# Antibody Fv mutants against a molybdopterin synthase sulfur carrier subunit

The target was the molybdopterin synthase sulfur carrier subunit from an unclassified Marinobacterium, or possibly one domain of it. The site was a largely nonpolar patch of strands, bordered by loops and the C-terminal tail.

Target sequence: MLKIVYFASLKDRIGRSEESIDLPEGISSVDSLIDHLSTMHGEEWSSTINGSTVLVAVNHEMSDRSAPIKEGDEVAFFPPVTGG

Starting Fv: VH: DVQLQESGPSLVKPSQTLSLTCSVTGDSDDDDWFSWIRKFPGNRLEYMGFVNGYGFMYYNPSLKSRISITRDTSKNQYYLDLNSVTTEDTATYYCANYDLEYWGQGTLVTVSA VL: DIVLTQSPATLSVTPGNSVSLSCRASQSIKNDVHWYQQKSHESPRLLIKYASTLHSGIPSRFSGSGSGTDFTLSINSVETEDFGMYFCQQTLELPRTFGGGTKLEIK

In silico complex, binder last:
Amino acid sequence: MLKIVYFASLKDRIGRSEESIDLPEGISSVDSLIDHLSTMHGEEWSSTINGSTVLVAVNHEMSDRSAPIKEGDEVAFFPPVTGG
Amino acid sequence: DVQLQESGPSLVKPSQTLSLTCSVTGDSDDDDWFSWIRKFPGNRLEYMGFVNGYGFMYYNPSLKSRISITRDTSKNQYYLDLNSVTTEDTATYYCANYDLEYWGQGTLVTVSA
Amino acid sequence: DIVLTQSPATLSVTPGNSVSLSCRASQSIKNDVHWYQQKSHESPRLLIKYASTLHSGIPSRFSGSGSGTDFTLSINSVETEDFGMYFCQQTLELPRTFGGGTKLEIK
């Protein structure tokens, strides 16, 4: 199982705070995971995750979308961080 | 607005762990990110890393084997641990918010035998 | 890491005159540069965000310009409270990095 977590305003825009999936064969990076989840959830999910500078973390460490992932990992999404 | 204050020892011996606390008061929540920065003698600044209230973090690769940044959200405190220090870790240590708009007063830590 | 080179290292000025401080990046950082002032025994103070955006509460005699690799902090009619260290910082890439600073001192 791969765990996906949504933080701050993304929870409301996505409509959930987390989900879990079995990691399909051939999905080994955050980019490929985003493509898979876009297919599962549709255009509204895709535009939310891809339409702004959404940040990503793998296993609580901030990373970029090329980061590798494997079964048992946690992938977190955050809206762009602003000051104040 | 937020206020930040660093606390911890001012003198640490080589090979020990430097441990500092950042106390945050004012308007913040678990989605906010807090940074650690240090200023060496000679005015060089180094961005050490950041963490949010959920424990998501980033560490400067130059420190990655020695640094840990953690939190206790019930106390609204953020912690810096730097292991295996040498005299080259002598610096003034600051905590700040992510945008570096609000800074603590800074605390000088001297690493000396 | 992106290196920021500030020049000059020290700048002596008579109050009332205007100055410009340089920050040069080792690669393009678009407009993701920020300027800080630090006086003796104080914490850094944010002056300019994103190359040219004046931070709230900062006097209008401060201004920033530039994009890409070359950035300038300008102080029109320097006042005695302006003396101290000035740092640029980039936030385009991690790790965030600072310039080496320019000391502004009274002539």

Nothing was tested at the bench: all structures and binding outcomes came from computation. Antibody residues carry the prefix H: (heavy) or L: (light), and target residues have none. Numbering is sequential along each chain and follows no antibody scheme. Each mutant was made from, and compared with, the best design so far, called the template.

In the starting model, the heavy chain supplied the contacts. CDR-H1 and CDR-H2 laid aromatic side chains over the patch, CDR-H3 met the tail, and framework residue H:K64 formed a salt bridge with E61.

## CDR-H2 and CDR-H1 over the strands

The first mutation, H:N52V, replaced a CDR-H2 asparagine that only grazed F78. Predicted affinity decreased sharply, and no reliable pose was obtained. So slight a contact did not explain the loss. The asparagine amide may have helped shape the loop through hydrogen bonds, which valine's side chain cannot form.

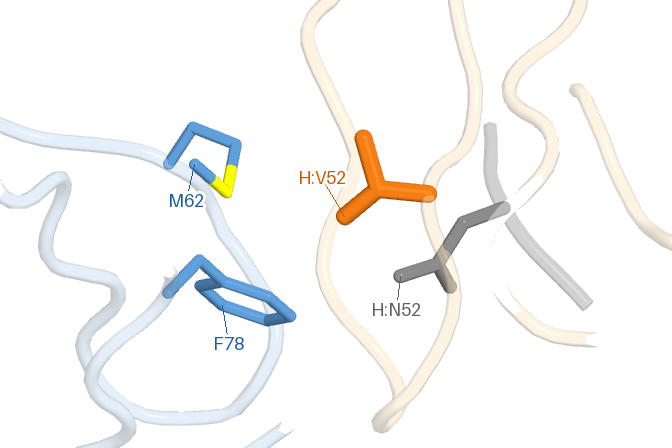
H:N52V is overlaid on the template's pose near M62 and F78, with the old side chain in gray, the new one in orange and target residues in blue. Each close-up shows one of several predicted models, with close polar atoms joined by dashes; the description keeps to bonds found in a majority of the models.

The next mutant combined H:Y54L, H:M57I and H:E101S. H:Y54 had rested against F7, and H:E101 had brushed G84. H:M57 had lain against H60 and E61 while its backbone hydrogen-bonded to those of H60 and M62. This mutant was predicted to bind far more weakly and could not be placed with confidence. Losing an aromatic ring beside F7 or adding a β-branch at the backbone pairing could have contributed, but the mutations were not separated.

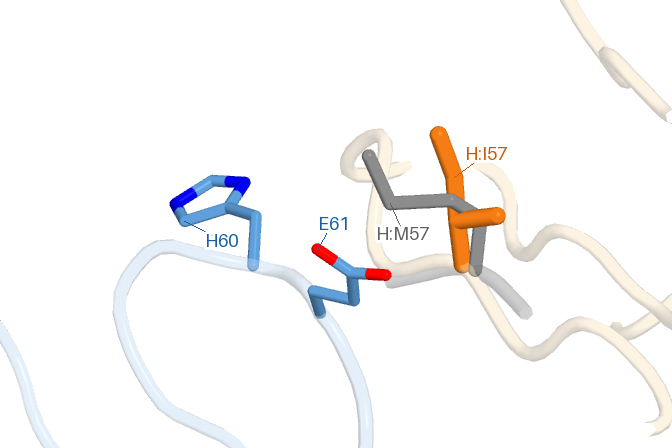
H:M57I is shown with H60 and E61.

H:W33V exchanged the CDR-H1 tryptophan that spanned M62, F78 and V81. The change was expected to hurt greatly, and the model settled on no clear binding mode. Valine is also hydrophobic, but was probably too small to cover the surface that the indole ring had buried.

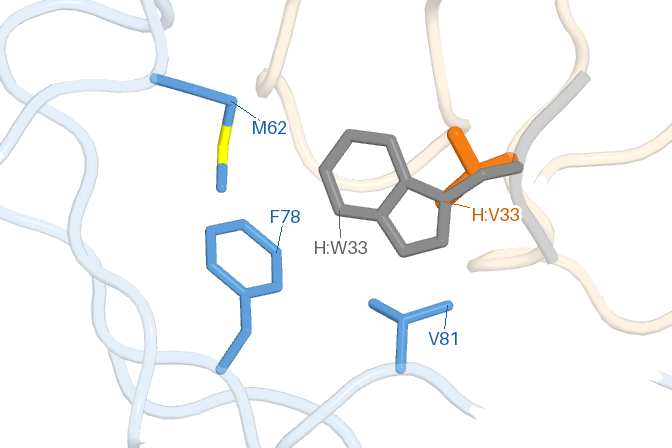
H:W33V is overlaid on the template's pose beside M62, F78 and V81.

In the same loop, H:D31V altered an aspartate in contact with A8. Predicted binding was weaker, and the pose became uncertain. Although valine might seem a natural partner for alanine, this position in an aspartate-rich loop may have been better served by a polar or acidic side chain.

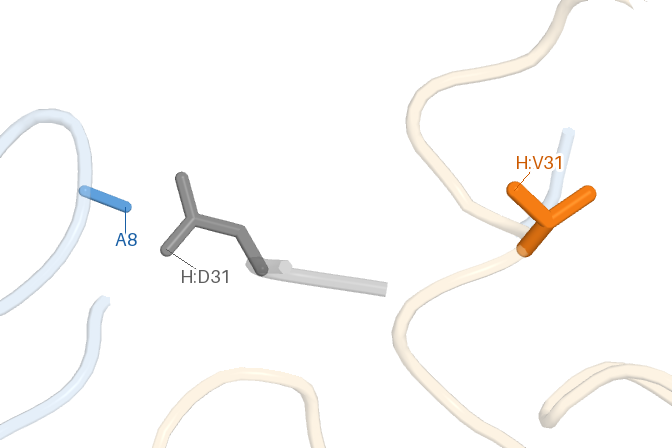
H:D31V is overlaid on the template's pose next to A8.

## The aromatic cluster and neighbouring loops

H:Y54W, H:F56T and H:Y98V changed three aromatic residues together. H:Y54 had touched F7, H:Y98 had touched V81, and H:F56 had nestled among F7, A57, H60, A76 and F78. A large decrease in predicted affinity followed, with no dependable pose. Threonine could hardly have filled the space left by the H:F56 ring, making it a plausible cause, though the other mutations may have shared in the loss.

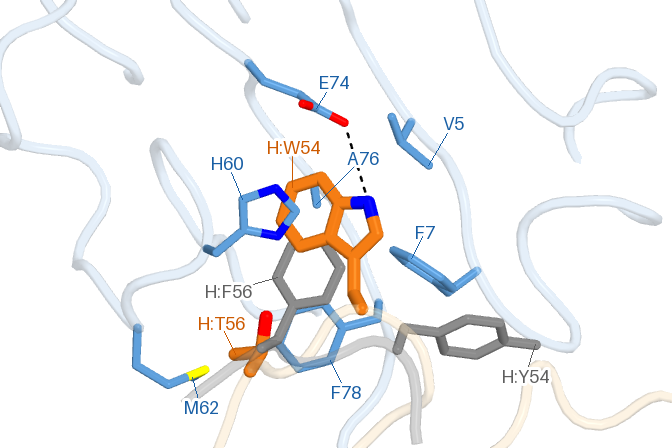
H:F56T and H:Y54W are shown with target residues including F7, H60, A76 and F78.

Another mutant paired H:W33V with H:D99N and H:E101T in CDR-H3. Besides the tryptophan's contacts with M62, F78 and V81, this involved the tail: H:D99 had lain against T82 and G83 and hydrogen-bonded to the G83 backbone, while H:E101 had skimmed G84. Predicted binding was much weaker, and the complex was poorly defined. H:W33V alone had done similar damage, so little could be inferred about the CDR-H3 mutations.

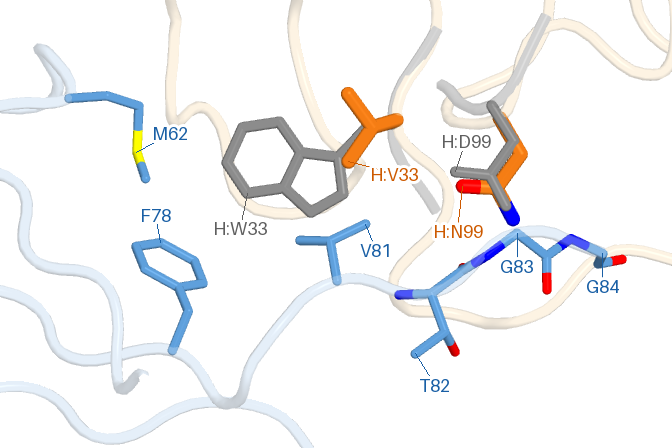
H:D99N and H:W33V are overlaid on the template's pose with M62, F78 and the tail from V81 to G84.

H:Y54L, H:F56Y and H:D99T were then combined. They affected, respectively, the contact with F7, the ring seated among F7, A57, H60, A76 and F78, and the hold on T82 and G83. The combination was expected to hurt, and it yielded no trustworthy pose. With three simultaneous changes and no contacts to inspect, the cause remained unassigned.

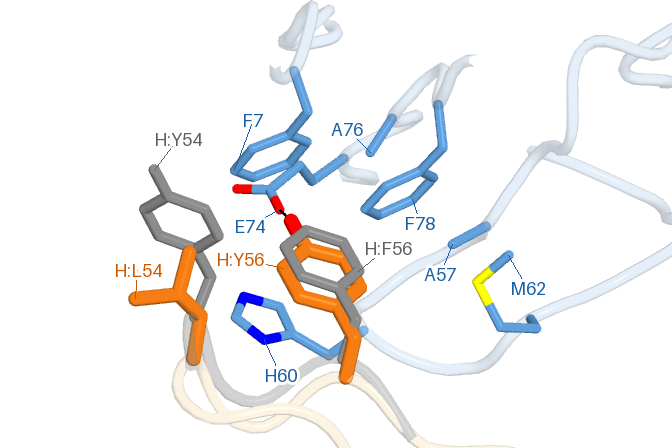
H:F56Y and H:Y54L are shown with target residues including F7, H60, E74 and F78.

H:D31G, H:F50M and H:Y54R replaced the residues lying against A8, M62 and F7, respectively. The mutant was predicted to bind much more weakly, and its placement was unresolved. Glycine may have loosened CDR-H1, or arginine may have been a poor neighbour for F7, but neither was examined alone.

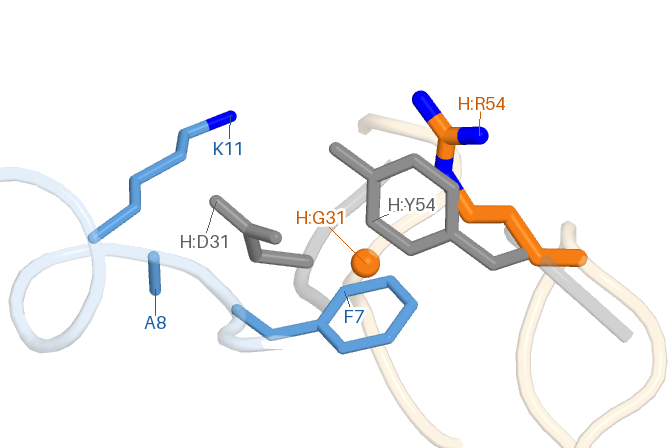
H:Y54R and H:D31G are shown with F7, A8 and K11.

H:N52S put a small polar residue in place of the asparagine at the edge of F78. Predicted affinity fell steeply, with no convincing pose. Since serine fared as poorly as valine, polarity alone seemed insufficient, and the length and geometry of the amide probably mattered.

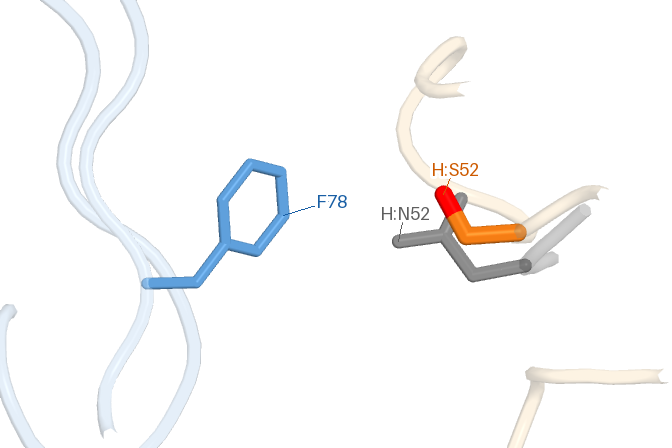
H:N52S is overlaid on the template's pose near F78.

## Side chains facing V81, F78 and M62

H:Y98L substituted the CDR-H3 tyrosine that leaned on V81. Predicted binding was essentially unchanged, and the starting design remained the template. Leucine kept the V81 contact, suggesting that a sizeable nonpolar side chain sufficed in this background.

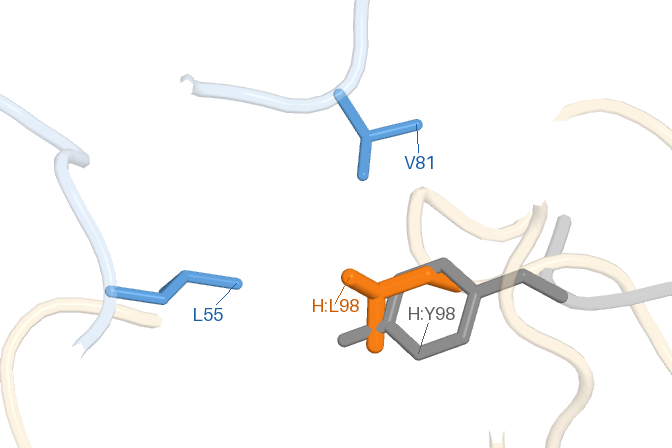
H:Y98L is shown with L55 and V81.

H:F56Y, now on its own, added a hydroxyl to the ring surrounded by F7, A57, H60, A76 and F78. Predicted affinity increased, and this mutant became the template. The tyrosine retained all of those contacts and gained a hydrogen bond to E74, although H:D99 no longer lay against G83. The gain probably came from reaching a carboxylate at the rim of the patch without giving up the ring's fit. It also suggested that the earlier loss with H:Y54L, H:F56Y and H:D99T involved one or both of the accompanying mutations.

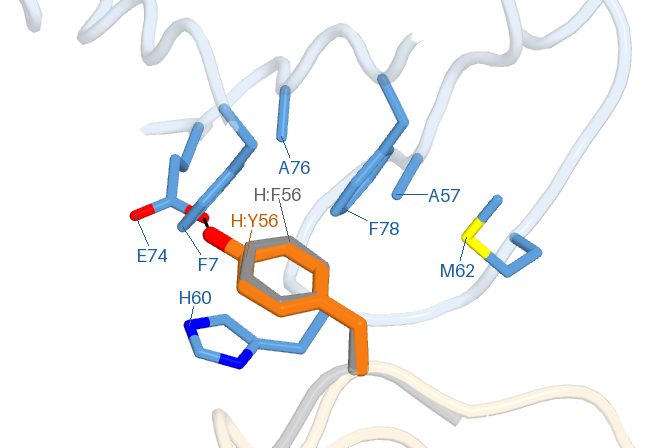
H:F56Y is shown with F7, A57, H60, M62, E74, A76 and F78.

H:Y58F removed the hydroxyl from a CDR-H2 tyrosine that sat against M62. The change was expected neither to help nor to hurt appreciably, and it was not kept. Phenylalanine maintained the contact, so the ring appeared to be what the methionine required.

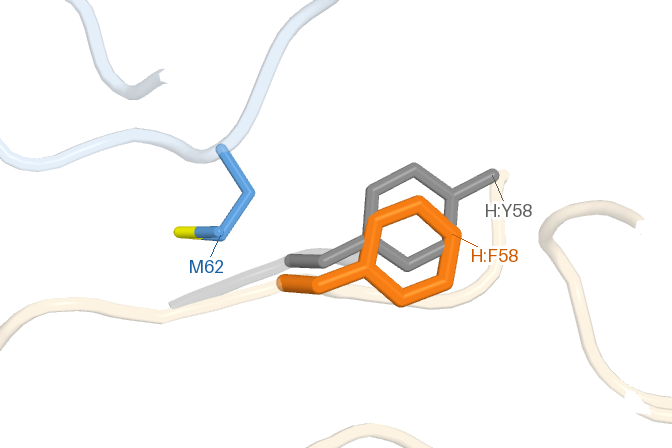
H:Y58F is shown beside M62.

The following mutant joined H:N52L and H:Y58F with L:R96L in CDR-L3. H:N52 had lightly touched F78, H:Y58 had met M62, and L:R96 had made no consistent target contact. Predicted binding was far weaker, and no pose could be assigned with confidence. H:Y58F had been neutral alone, and the earlier results at H:N52 cast suspicion on H:N52L, but an indirect effect of L:R96L could not be excluded.

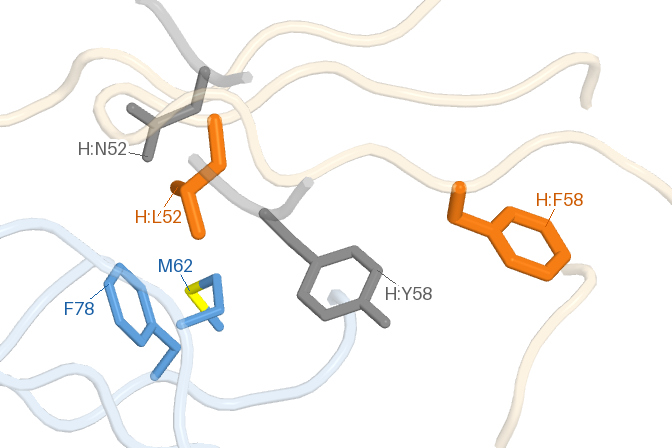
H:N52L and H:Y58F are shown with M62 and F78.

## The tail and the edges of the patch

H:D31E, H:F50N and H:D99N were introduced together. In the template, H:D31 touched A8, H:F50 lay against M62, and H:D99 made only marginal contact with T82. This mutant was predicted to bind far more tightly and became the template, carrying H:F56Y with it.

H:E31 preserved both the negative charge and the A8 contact, whereas H:N50 barely reached M62. H:N99 settled against V81 and hydrogen-bonded to its backbone, a role suited to an amide, which can donate as well as accept. Nearby, H:W33 traded V81 for L55, and H:Y98 gained L55 and M62. Removing the bulky H:F50 ring may have let these aromatics reseat, but no single mutation could be credited.

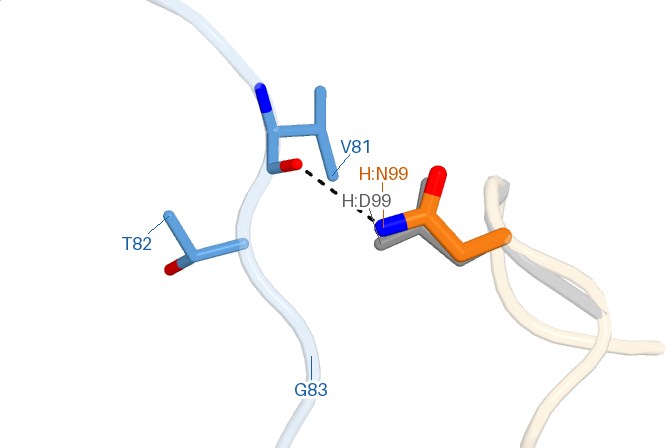
H:D99N is shown with V81, T82 and G83, with the earlier binder overlaid on the mutant's pose.

H:N52V was revisited in this background, where the asparagine still made only glancing contact with F78. The mutant was again predicted to bind far more weakly and lacked a reliable pose. The repeat supported the inference that H:N52 had a structural role that its target contacts did not reveal.

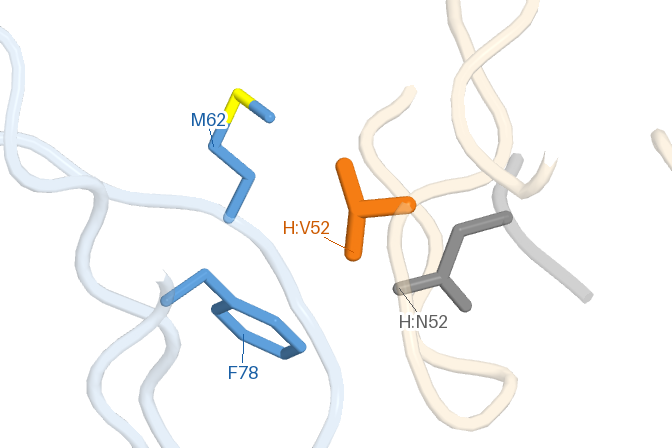
H:N52V is overlaid on the template's pose near M62 and F78.

## The interface as a whole

The best design carried H:D31E, H:F50N, H:F56Y and H:D99N. Its predicted binding was far stronger than that of the starting Fv, and its interface was modelled with moderate confidence.

Final Fv: VH: DVQLQESGPSLVKPSQTLSLTCSVTGDSDDEDWFSWIRKFPGNRLEYMGNVNGYGYMYYNPSLKSRISITRDTSKNQYYLDLNSVTTEDTATYYCANYNLEYWGQGTLVTVSA VL: DIVLTQSPATLSVTPGNSVSLSCRASQSIKNDVHWYQQKSHESPRLLIKYASTLHSGIPSRFSGSGSGTDFTLSINSVETEDFGMYFCQQTLELPRTFGGGTKLEIK

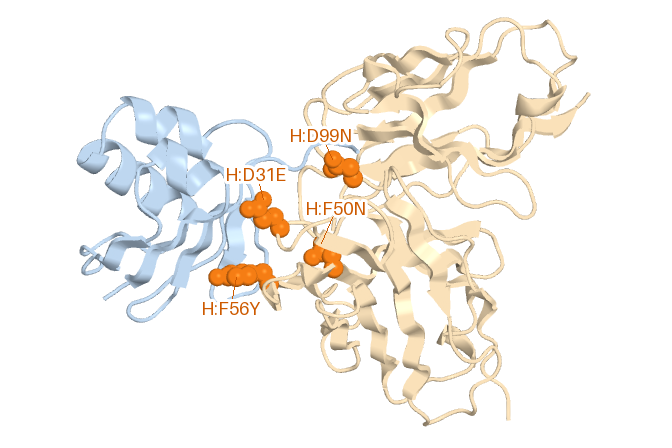
The final complex is shown with the target in pale blue, the binder in pale orange and the side chains that differ from the start as orange spheres.

The predictions favored large aromatics over the target's nonpolar patch. H:Y56 covered F7, A57, H60, A76 and F78 while its hydroxyl reached E74, and H:W33 covered L55, M62 and F78. H:Y54 lay against F7, and every mutant that replaced it fared worse, though it was never changed alone. In the backgrounds tried, phenylalanine could stand in for H:Y58 against M62, and leucine for H:Y98 against V81.

Around the patch, the favored design offered polar partners: backbone pairing from H:M57 to H60 and M62, the H:K64 salt bridge to E61, and an amide at H:N99 for the V81 backbone. It also kept an acidic side chain, H:E31, beside A8 and placed the smaller H:N50 near M62, both supported only in combination with H:N99. The predictions argued against shrinking H:W33 to valine, putting valine beside A8, and replacing H:N52, however little that residue touched the target.